Nanobody variants against a DUF1659 domain-containing protein

The starting design is a nanobody that sits along a largely hydrophobic helix of its target, a DUF1659 domain-containing protein from Eubacteriales. All structures here are modelled, and every statement about binding comes from a computed assessment of the interface, not from a measurement.

Target sequence: MSINSTHAETAMVVRYQTGLNAEGLPLTRQKSLAKVKESAAIEEVYAVATALFSLLEYPIVEIRRNSSYILTEE

Starting nanobody: EVQLVESGGGLVQPGRSLTLSCAASGFTSSSNVMGWYRQAPGKQRELVAIIGRDLIVYADSVKGRFTISRDNAKNSIYLQMNSLRPEDTALYYCAKHDPERIAYPSRQNVYWGQGTQVTVSS

This is the structural model for those sequences.
């Protein structure tokens, strides 16, 4: 029995702060960019995320790379 | 000395195509992240596309119409602009992220070219 794992999709997700509530706690939003190559180096993902936000005055809270895989029997 | 030189701008009719080029020289960095930005009159500069070694990102407004590419042998990037619209009229800038200028804050690590004008008009 052989089970194969096939990459389905990788997305880059950037969470950033848009402001503060009345108590001074962060308000955050996310921006997701799909169709990132599985092989993209994490250093490059980080650099591209920071470049995307270079013209915006929103601090980045976190950067994620999410990958999904399809498992099949062959 | 570090330089980014854009070319290929011009006046074109709506629906037509145009290819922009950006040649980078003088950089000692191994940075792979470059991009195209644009600034229309009276507006803030905005992202058009970013290209790394394995990662490409487009602004929503240009997806499906614009294609960014790279020729590492010529140390150049390109922007193929198809189906041009009047709202694409802008000064288009090439940019490079250079790790040798990485300092806090990180947005100070971007080199800009002088820009090339694209005008899409009847």
């Amino acid at each position: 029995m052989s089970i194969n794992s096939t990459h389905a999709e990788t997305a880059m997700v950037v969470r950033y702060q848009t402001g503060l509530n009345a108590e001074g706690l962060p308000l955050t939003r996310q921006k997701s960019l799909a169709k990132v190559k599985e092989s993209a180096a994490i250093e490059e993902v980080y650099a591209v995320a920071t470049a995307l936000f270079s013209l915006l005055e929103y601090p980045i809270v976190e950067i994620r790379r999410n990958s999904s895989y399809i498992l099949t029997e062959e | 000395e570090v330089q980014l030189v854009e070319s290929g701008g011009g006046l074109v009719q709506p629906g037509r195509s145009l290819t922009l080029s950006c040649a980078a020289s003088g950089f000692t960095s191994s940075s792979n992240v470059m991009g195209w930005y644009r600034q229309a009159p009276g507006k803030q500069r905005e992202l058009v596309a970013i290209i790394g070694r394995d990662l490409i990102v487009y602004a929503d407004s240009v997806k499906g119409r614009f294609t960014i590419s790279r020729d590492n042998a010529k140390n150049s990037i390109y922007l193929q602009m198809n189906s041009l619209r009047p709202e694409d009229t802008a000064l288009y800038y090439c940019a490079k992220h250079d790790p040798e200028r990485i300092a806090y804050p990180s947005r100070q690590n971007v080199y800009w070219g002088q820009g090339t004008q694209v005008t899409v008009s009847s």

Residues are numbered sequentially along each chain, without an antibody scheme. At one end of the helix, the backbone of binder Arg53, Asp54 and Leu55 in CDR2 hydrogen-bonds to target Glu44. Along the middle, binder Val33, Ile50, Val57 and His97 cover a patch built around target Ala47, Val48, Ala51 and Leu52. At the far end, framework Tyr37, Arg45 and Trp112 gather around the target's own Leu55, and binder Tyr37 hydrogen-bonds to the backbone of target Ala51. Mutations always refer to the binder, and each round is compared with the working design, the best variant up to that point.

The first round pairs Val57Ile with Arg107Tyr. Val57 rests on target Leu33 and Leu52, while Arg107 in CDR3 has no lasting contact. Predicted binding is essentially unchanged, and neither mutation is kept. Ile57 trades target Leu52 for Val48, and Tyr107 reaches target Ser54, apparently without net benefit.

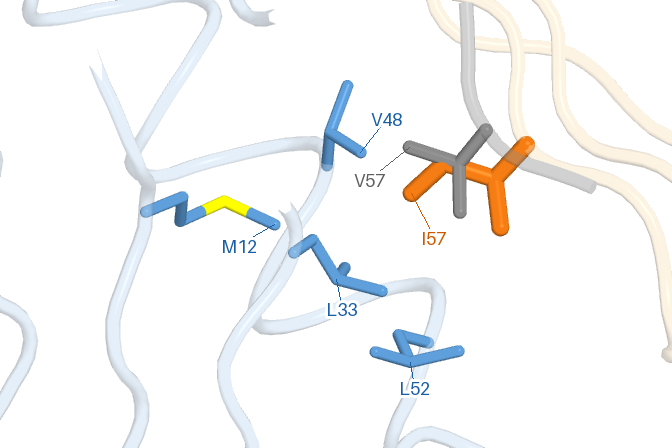
Val57Ile beside target Leu33, Val48 and Leu52, with the old side chain gray, the new one orange and target residues blue. Here and below, any dashes link polar atoms that lie close in one sampled model; the discussion ignores those that don't recur across predictions.

Next comes Asp54Ser. The aspartate lies against target Lys37 and bonds to target Glu44 through its backbone. The variant is predicted to bind about as well, so the starting design stays. Serine adds a hydrogen bond to Glu44 but gives up Lys37, plausibly an even trade. Elsewhere, binder Tyr104 meets target Tyr46 and binder Val57 leaves target Leu52.

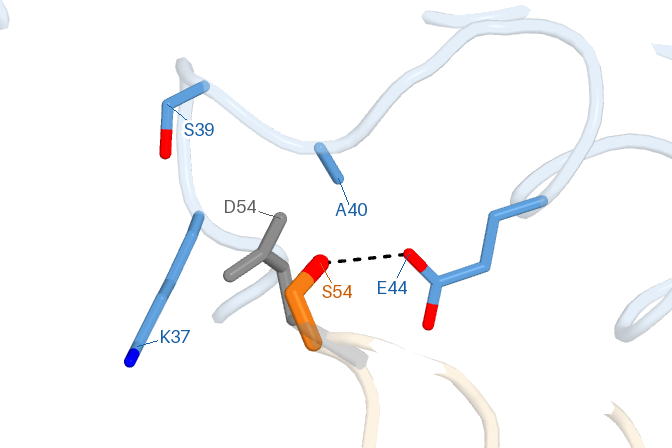
Asp54Ser near target Lys37, Ala40 and Glu44.

Round three makes Leu55Ala, at a CDR2 side chain lodged among target Val36, Glu44 and Val48. This is predicted to weaken binding, and the nanobody can no longer be placed reliably. A methyl group is probably too small to fill the space that leucine occupies.

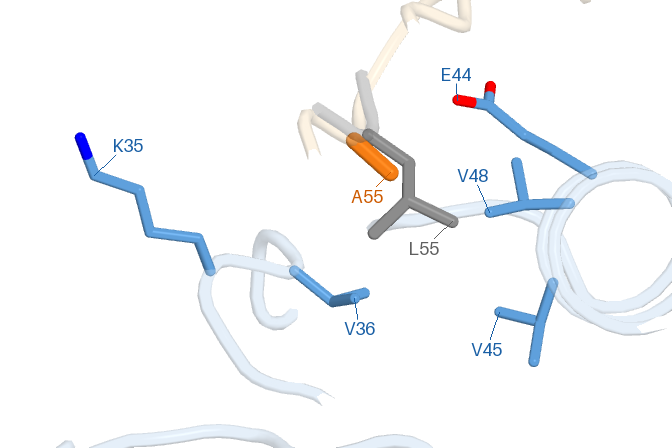
Leu55Ala among target Val36, Glu44 and Val48.

Val33Gly and Asp54Glu are then tried together. Val33 in CDR1 covers target Ala47 and Val48, and Asp54 touches target Lys37 and Glu44. Predicted binding is much weaker, with no dependable model of the complex. Glycine may leave the helix uncovered, and glutamate may bring its charge nearer Glu44, but the effects cannot be separated.

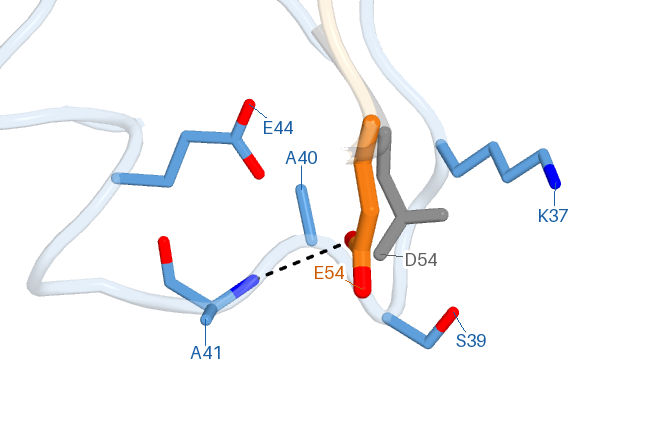
Asp54Glu beside target Lys37, Ala40 and Glu44.

In round five, Leu55Ile moves the branch point of the side chain facing target Val36, Glu44 and Val48. The mutation is predicted to stabilize the complex and enters the working design. Isoleucine retains those contacts and the backbone hydrogen bond while also reaching target Ala40 and Val45. Since the two residues are the same size, the gain likely comes from a closer fit to this hydrophobic pocket.

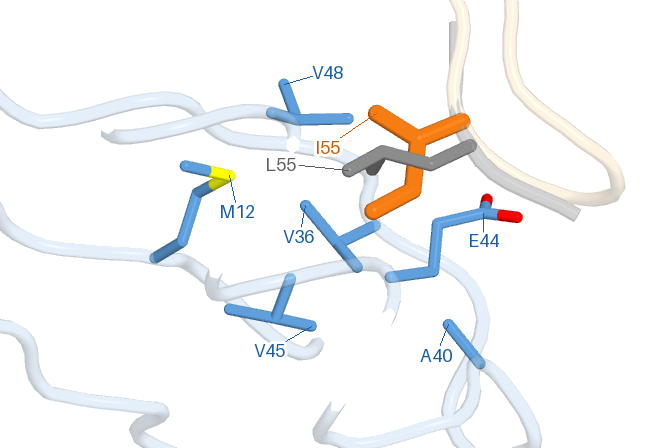
Leu55Ile among target Val36, Ala40, Glu44, Val45 and Val48.

Gly52Tyr places a ring where the binder's glycine only grazes target Glu44. The variant is predicted to bind more weakly and is set aside. The tyrosine does lie against target Glu44, Ala47 and Val48, but the nanobody shifts. Binder Tyr37 loses its hydrogen bond to target Ala51, and binder Arg45 leaves target Leu55. New contacts in CDR2 seem to come at the framework's expense.

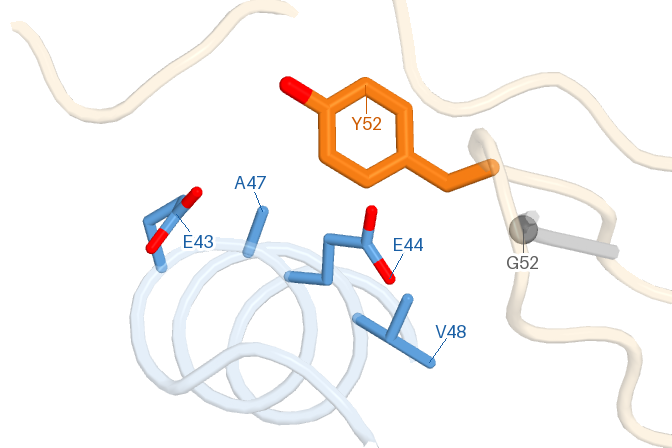
Gly52Tyr next to target Glu44, Ala47 and Val48.

Round seven combines Asp54Arg and Ile55Tyr. In the working design, Asp54 touches target Ala40 and forms a salt bridge with target Lys37, though it also sits near the like charge of Glu44. Ile55 fills the adjacent pocket. The pair is predicted to destabilize the complex severely, and no trustworthy arrangement emerges. Arginine could repel Lys37, and tyrosine may be too large for the pocket.

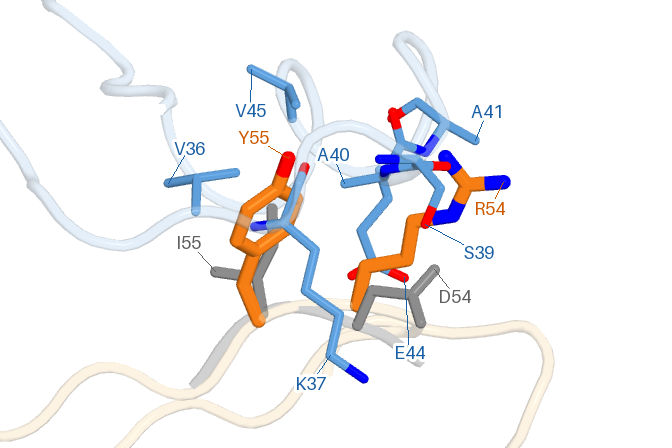
Ile55Tyr and Asp54Arg overlaid on the working design's pose, near target Val36, Lys37 and Glu44.

The following round brings Ile55Lys and His97Leu, changing the residue between target Val36 and Val48 and the CDR3 histidine that leans on target Ala51. Predicted binding is far weaker, and the binding mode is uncertain. Burying a lysine's charge among aliphatic side chains is a likely cost, although the leucine may contribute too.

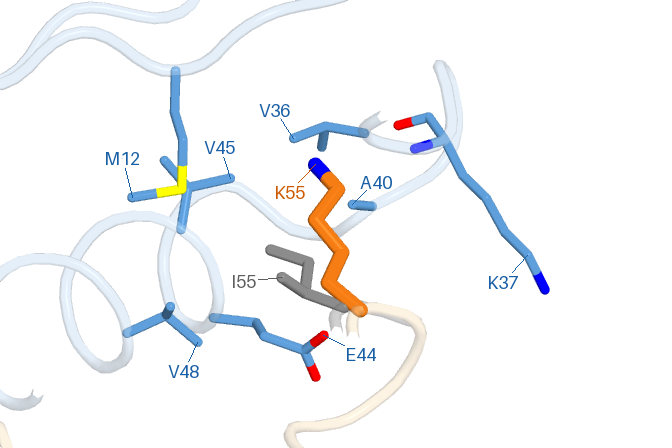
Ile55Lys superposed on the working design's pose, with target Val36, Val45 and Val48.

Ile50Arg and Gly52Ser make up round nine. Ile50 spans target Val48, Ala51 and Leu52, while Gly52 just brushes target Glu44. Together they are predicted to diminish binding sharply, leaving no reliable contacts to inspect. That nonpolar stretch offers arginine no obvious partner for its charge, and even serine may crowd position 52.

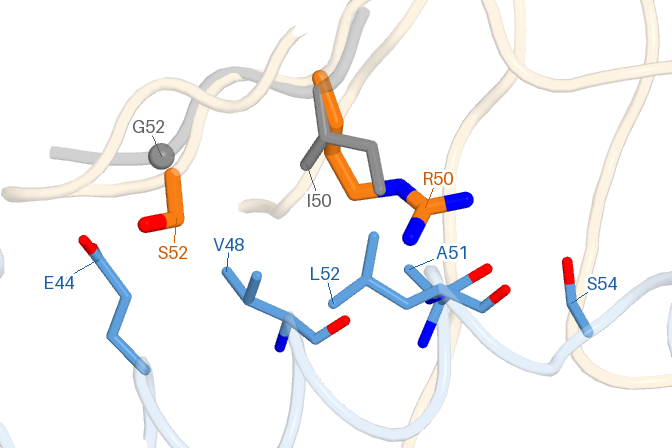
Ile50Arg and Gly52Ser overlaid on the working design's pose, with target Glu44, Val48, Ala51 and Leu52.

Round ten tries Ile50Val with His97Arg. Both original residues touch target Ala51, and Ile50 also reaches target Val48 and Leu52. The combination is predicted to weaken binding. The nanobody moves, and valine falls short of Leu52, which framework Leu47 now contacts. Arg97 adds a hydrogen bond to target Ser54. The shorter reach at position 50 may be responsible, but the arginine cannot be excluded.

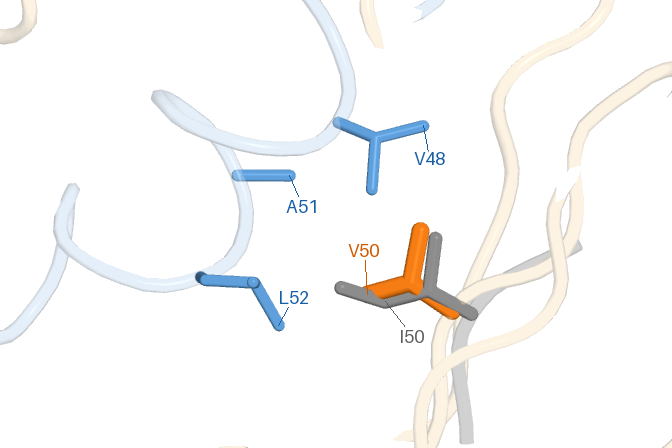
Ile50Val facing target Val48, Ala51 and Leu52.

Val33Ile adds a carbon to the side chain over target Ala47 and Val48. Predicted binding stays level, and valine is retained. Isoleucine covers the same residues, while a shift in pose separates binder Ile50 from target Val48 and breaks the bond from binder Tyr37 to target Ala51. The extra bulk appears tolerated but unrewarded.

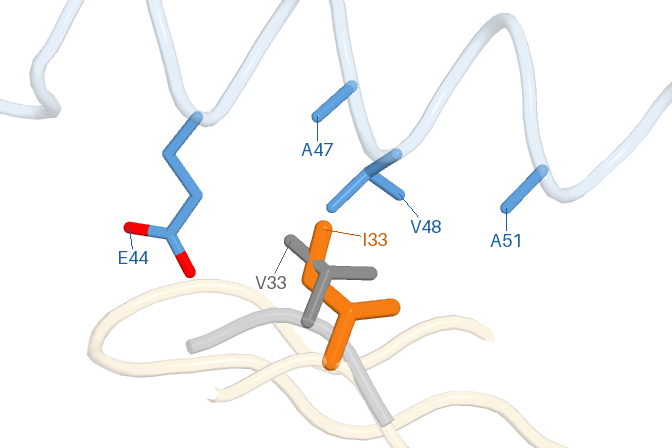
Val33Ile beside target Ala47, Val48 and Ala51.

In round twelve, Ile55Leu accompanies Tyr104Pro. Ile55 occupies its pocket, including target Ala40, while Tyr104 in CDR3 only skims target Tyr46. This variant is predicted to bind more weakly. Neither binder Leu55 nor its neighbor Asp54 now reaches Ala40, although binder Pro105 gains target Ile60. The result fits the earlier preference for isoleucine, but does not by itself clear the proline.

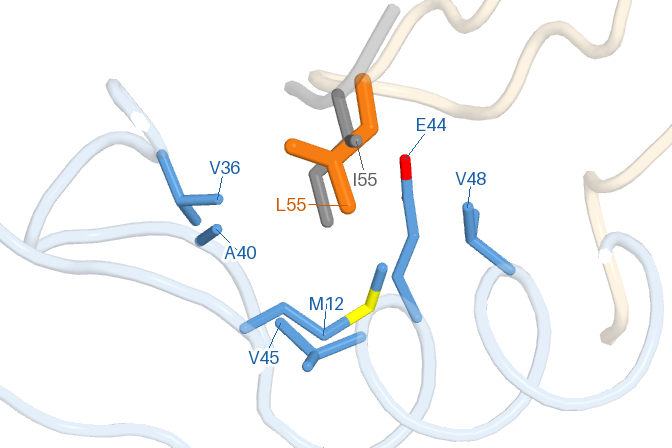
Ile55Leu among target Val36, Ala40, Val45 and Val48.

Ile50Leu is next paired with Gly52Tyr, altering the cover over target Val48, Ala51 and Leu52 and the glycine beside target Glu44. The pair is predicted to destabilize the complex. Tyr52 again settles on the helix and the nanobody shifts, with Leu50 missing Val48. Hydrogen bonds from binder Tyr37 to target Ala51 and from binder Arg53 to target Glu44 disappear. The resemblance to round six suggests that the ring acts as a wedge.

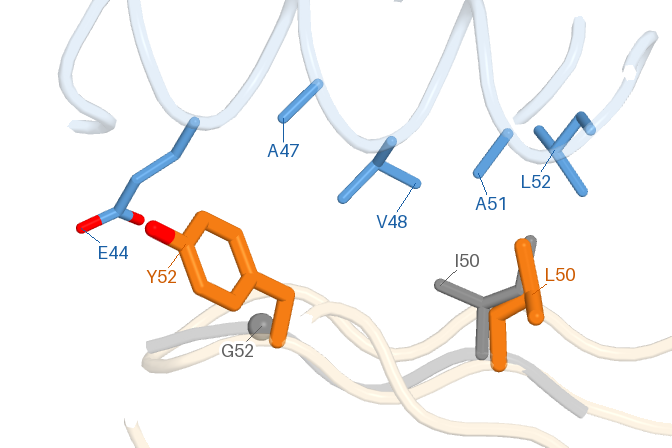
Ile50Leu and Gly52Tyr along target Glu44, Ala47, Val48, Ala51 and Leu52.

Round fourteen changes the histidine resting on target Ala51, with His97Val. Predicted binding is weaker. Valine still touches Ala51, and binder Ile102 even picks up target Thr50, so the contacts do not explain the loss.

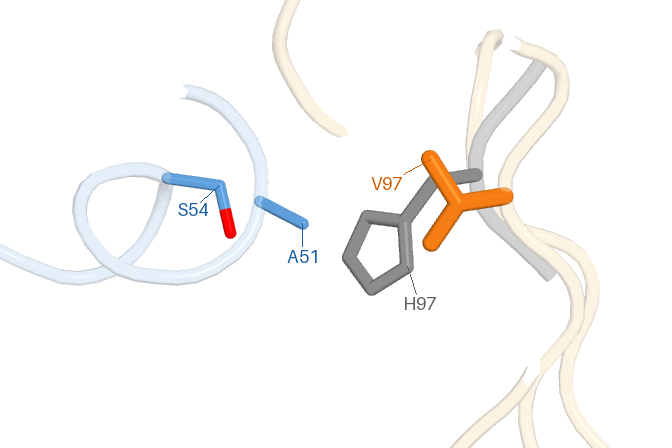
His97Val near target Ala51 and Ser54.

Tyr104Pro now comes alone, replacing the ring that lightly touches target Tyr46. There is no appreciable change in predicted binding, and the working design stands. Proline makes no persistent contact, so this ring seems dispensable. That points to Ile55Leu as the likely cost in round twelve.

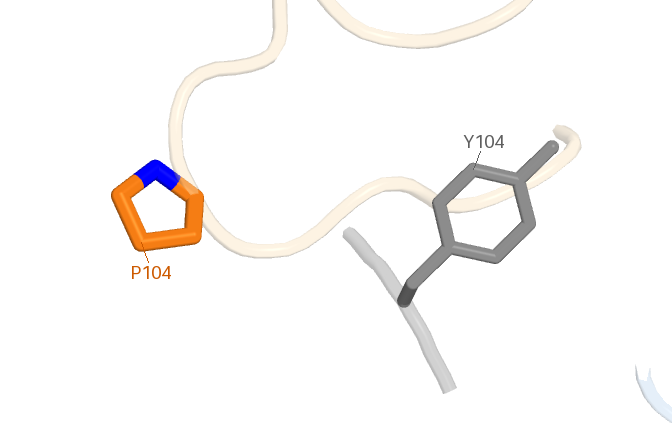
Tyr104Pro, with the earlier binder superposed on the new pose and no target residue near enough to draw.

Gly52Arg and Tyr104Thr follow, at residues with only glancing contact to target Glu44 and Tyr46, respectively. They are predicted to diminish binding. Thr104 has no stable partner, while Arg52 forms a salt bridge with Glu44 and lies on target Ala47 and Val48. However, binder Tyr37 and Arg53 lose their hydrogen bonds to the helix, and binder Ile50 leaves Val48. Even a complementary charge seems unable to pay for bulk at position 52.

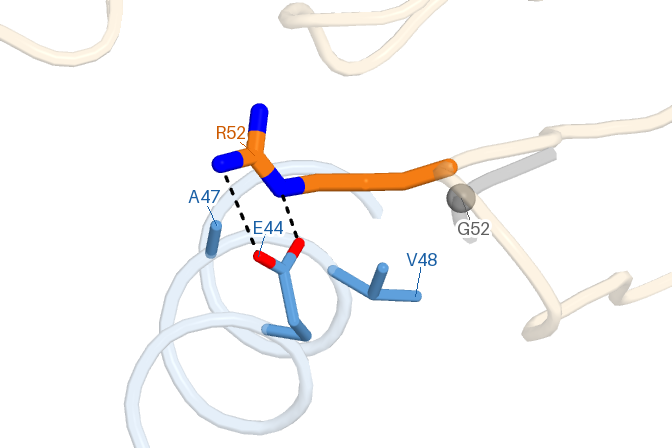
Gly52Arg against target Glu44, Ala47 and Val48.

Round seventeen joins Ile55Tyr to Val110Asn. Ile55 sits between target Val36 and Val48, whereas Val110 in CDR3 scarcely meets target Ser54. The variant is predicted to bind far more weakly and has no well-defined placement. Both variants carrying Tyr55 behave this way, which casts suspicion on the ring, though neither tests it alone.

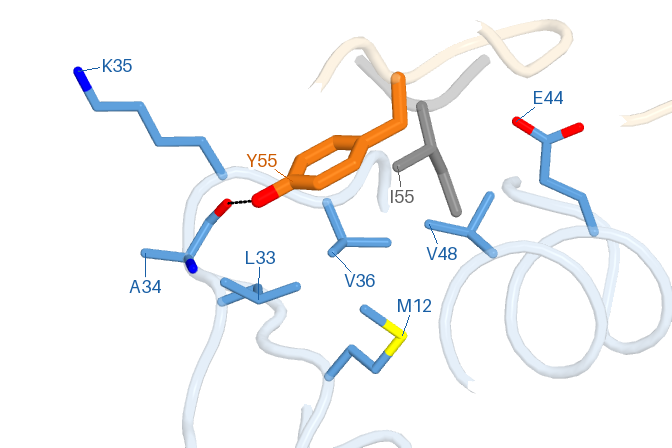
Ile55Tyr with target Leu33, Val36, Glu44 and Val48.

Round eighteen combines Asp54Ser with Glu100Gly. Asp54 touches target Ala40 and pairs with target Lys37 while lying close to the negative Glu44, and Glu100 in CDR3 has no lasting contact. The pair is predicted to strengthen binding greatly, and both mutations enter the working design. Binder Ser54 gives up the salt bridge but replaces the charge conflict with a hydrogen bond to Glu44. Gly100 only brushes target Tyr46 and Thr50, yet the loop beyond it engages: binder Ile102 meets target Tyr46, binder Pro105 meets target Ile60, and binder Gln108 meets target Ser54.

Glycine's flexibility, or the removal of a charge, may let CDR3 settle onto the target. Still, the neutral result for Asp54Ser alone came with leucine at position 55, so neither mutation can take sole credit. Binder Tyr37 loses its bond to target Ala51 here too, as binder Ile50 loses target Val48, so those losses alone are unlikely to explain the earlier setbacks.

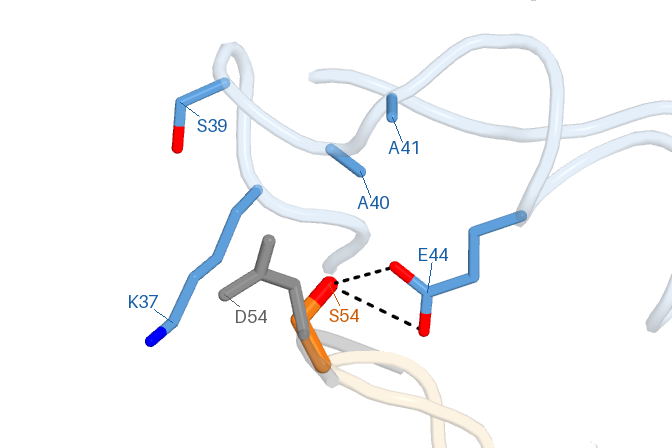
Asp54Ser beside target Lys37, Ala40 and Glu44.

Round nineteen makes Ile50Ala and Ser54Tyr. Ile50 now covers target Ala51 and Leu52, and binder Ser54 hydrogen-bonds to target Glu44. Predicted binding is much weaker, with no credible pose, and both mutations are dropped. Alanine probably leaves a gap over the helix, and tyrosine may crowd the CDR2 turn, but their shares are unknown.

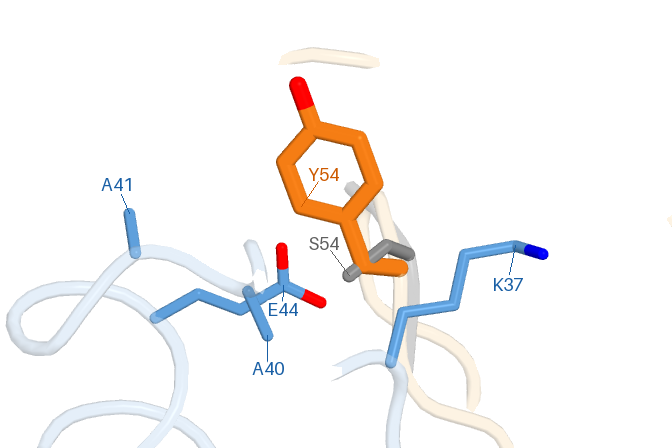
Ser54Tyr near target Lys37, Ala40, Ala41 and Glu44.

The best design of the series is therefore the one from round eighteen, carrying Asp54Ser, Leu55Ile and Glu100Gly. It is predicted to bind much more tightly than the start, and its interface is modelled with confidence.

Final nanobody: EVQLVESGGGLVQPGRSLTLSCAASGFTSSSNVMGWYRQAPGKQRELVAIIGRSIIVYADSVKGRFTISRDNAKNSIYLQMNSLRPEDTALYYCAKHDPGRIAYPSRQNVYWGQGTQVTVSS

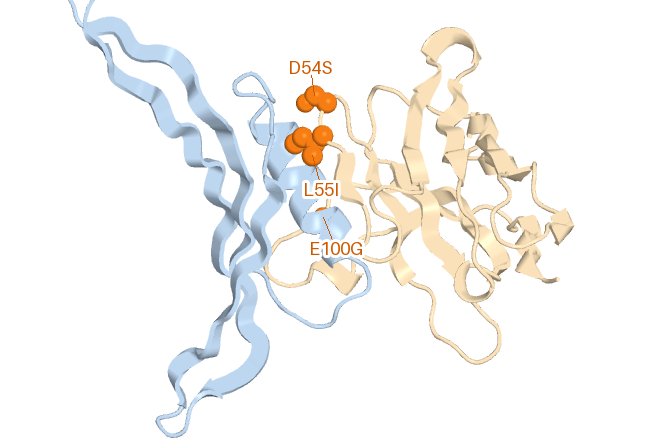
The whole final complex, with the target pale blue, the binder pale orange, and Asp54Ser, Leu55Ile and Glu100Gly as orange spheres.

Against this target, the predictions favor closely fitted aliphatic side chains along the helix. Binder position 55 does best with isoleucine, in the pocket lined by target Val36, Ala40, Val45 and Val48. Ile50 covers target Ala51 and Leu52, valine or isoleucine serves at 33 and apparently at 57, and histidine is preferred to valine at 97. Target Glu44 is held by the CDR2 backbone, with glycine at 52 and, in the best combination, a small, neutral hydrogen-bonding serine at 54.

At the other end, the favored model keeps framework Tyr37, Arg45 and Trp112 around target Leu55, with Tyr37 hydrogen-bonding to target Ser54. With glycine at 100, CDR3 broadens the interface. Binder Ile102 lies on target Tyr46, Ile60 and Ile63 and pairs backbone to backbone with Ile60, binder Pro105 rests on target Phe53 and Ile60, and binder Gln108 bonds to the backbone of target Thr50. The predictions argue against bulk at 52, even when it adds contacts, and against alanine at 55. On the less certain evidence of paired mutations, they also disfavor charged or aromatic residues at 55, shorter or charged ones at 50, large ones at 54, and glycine at 33.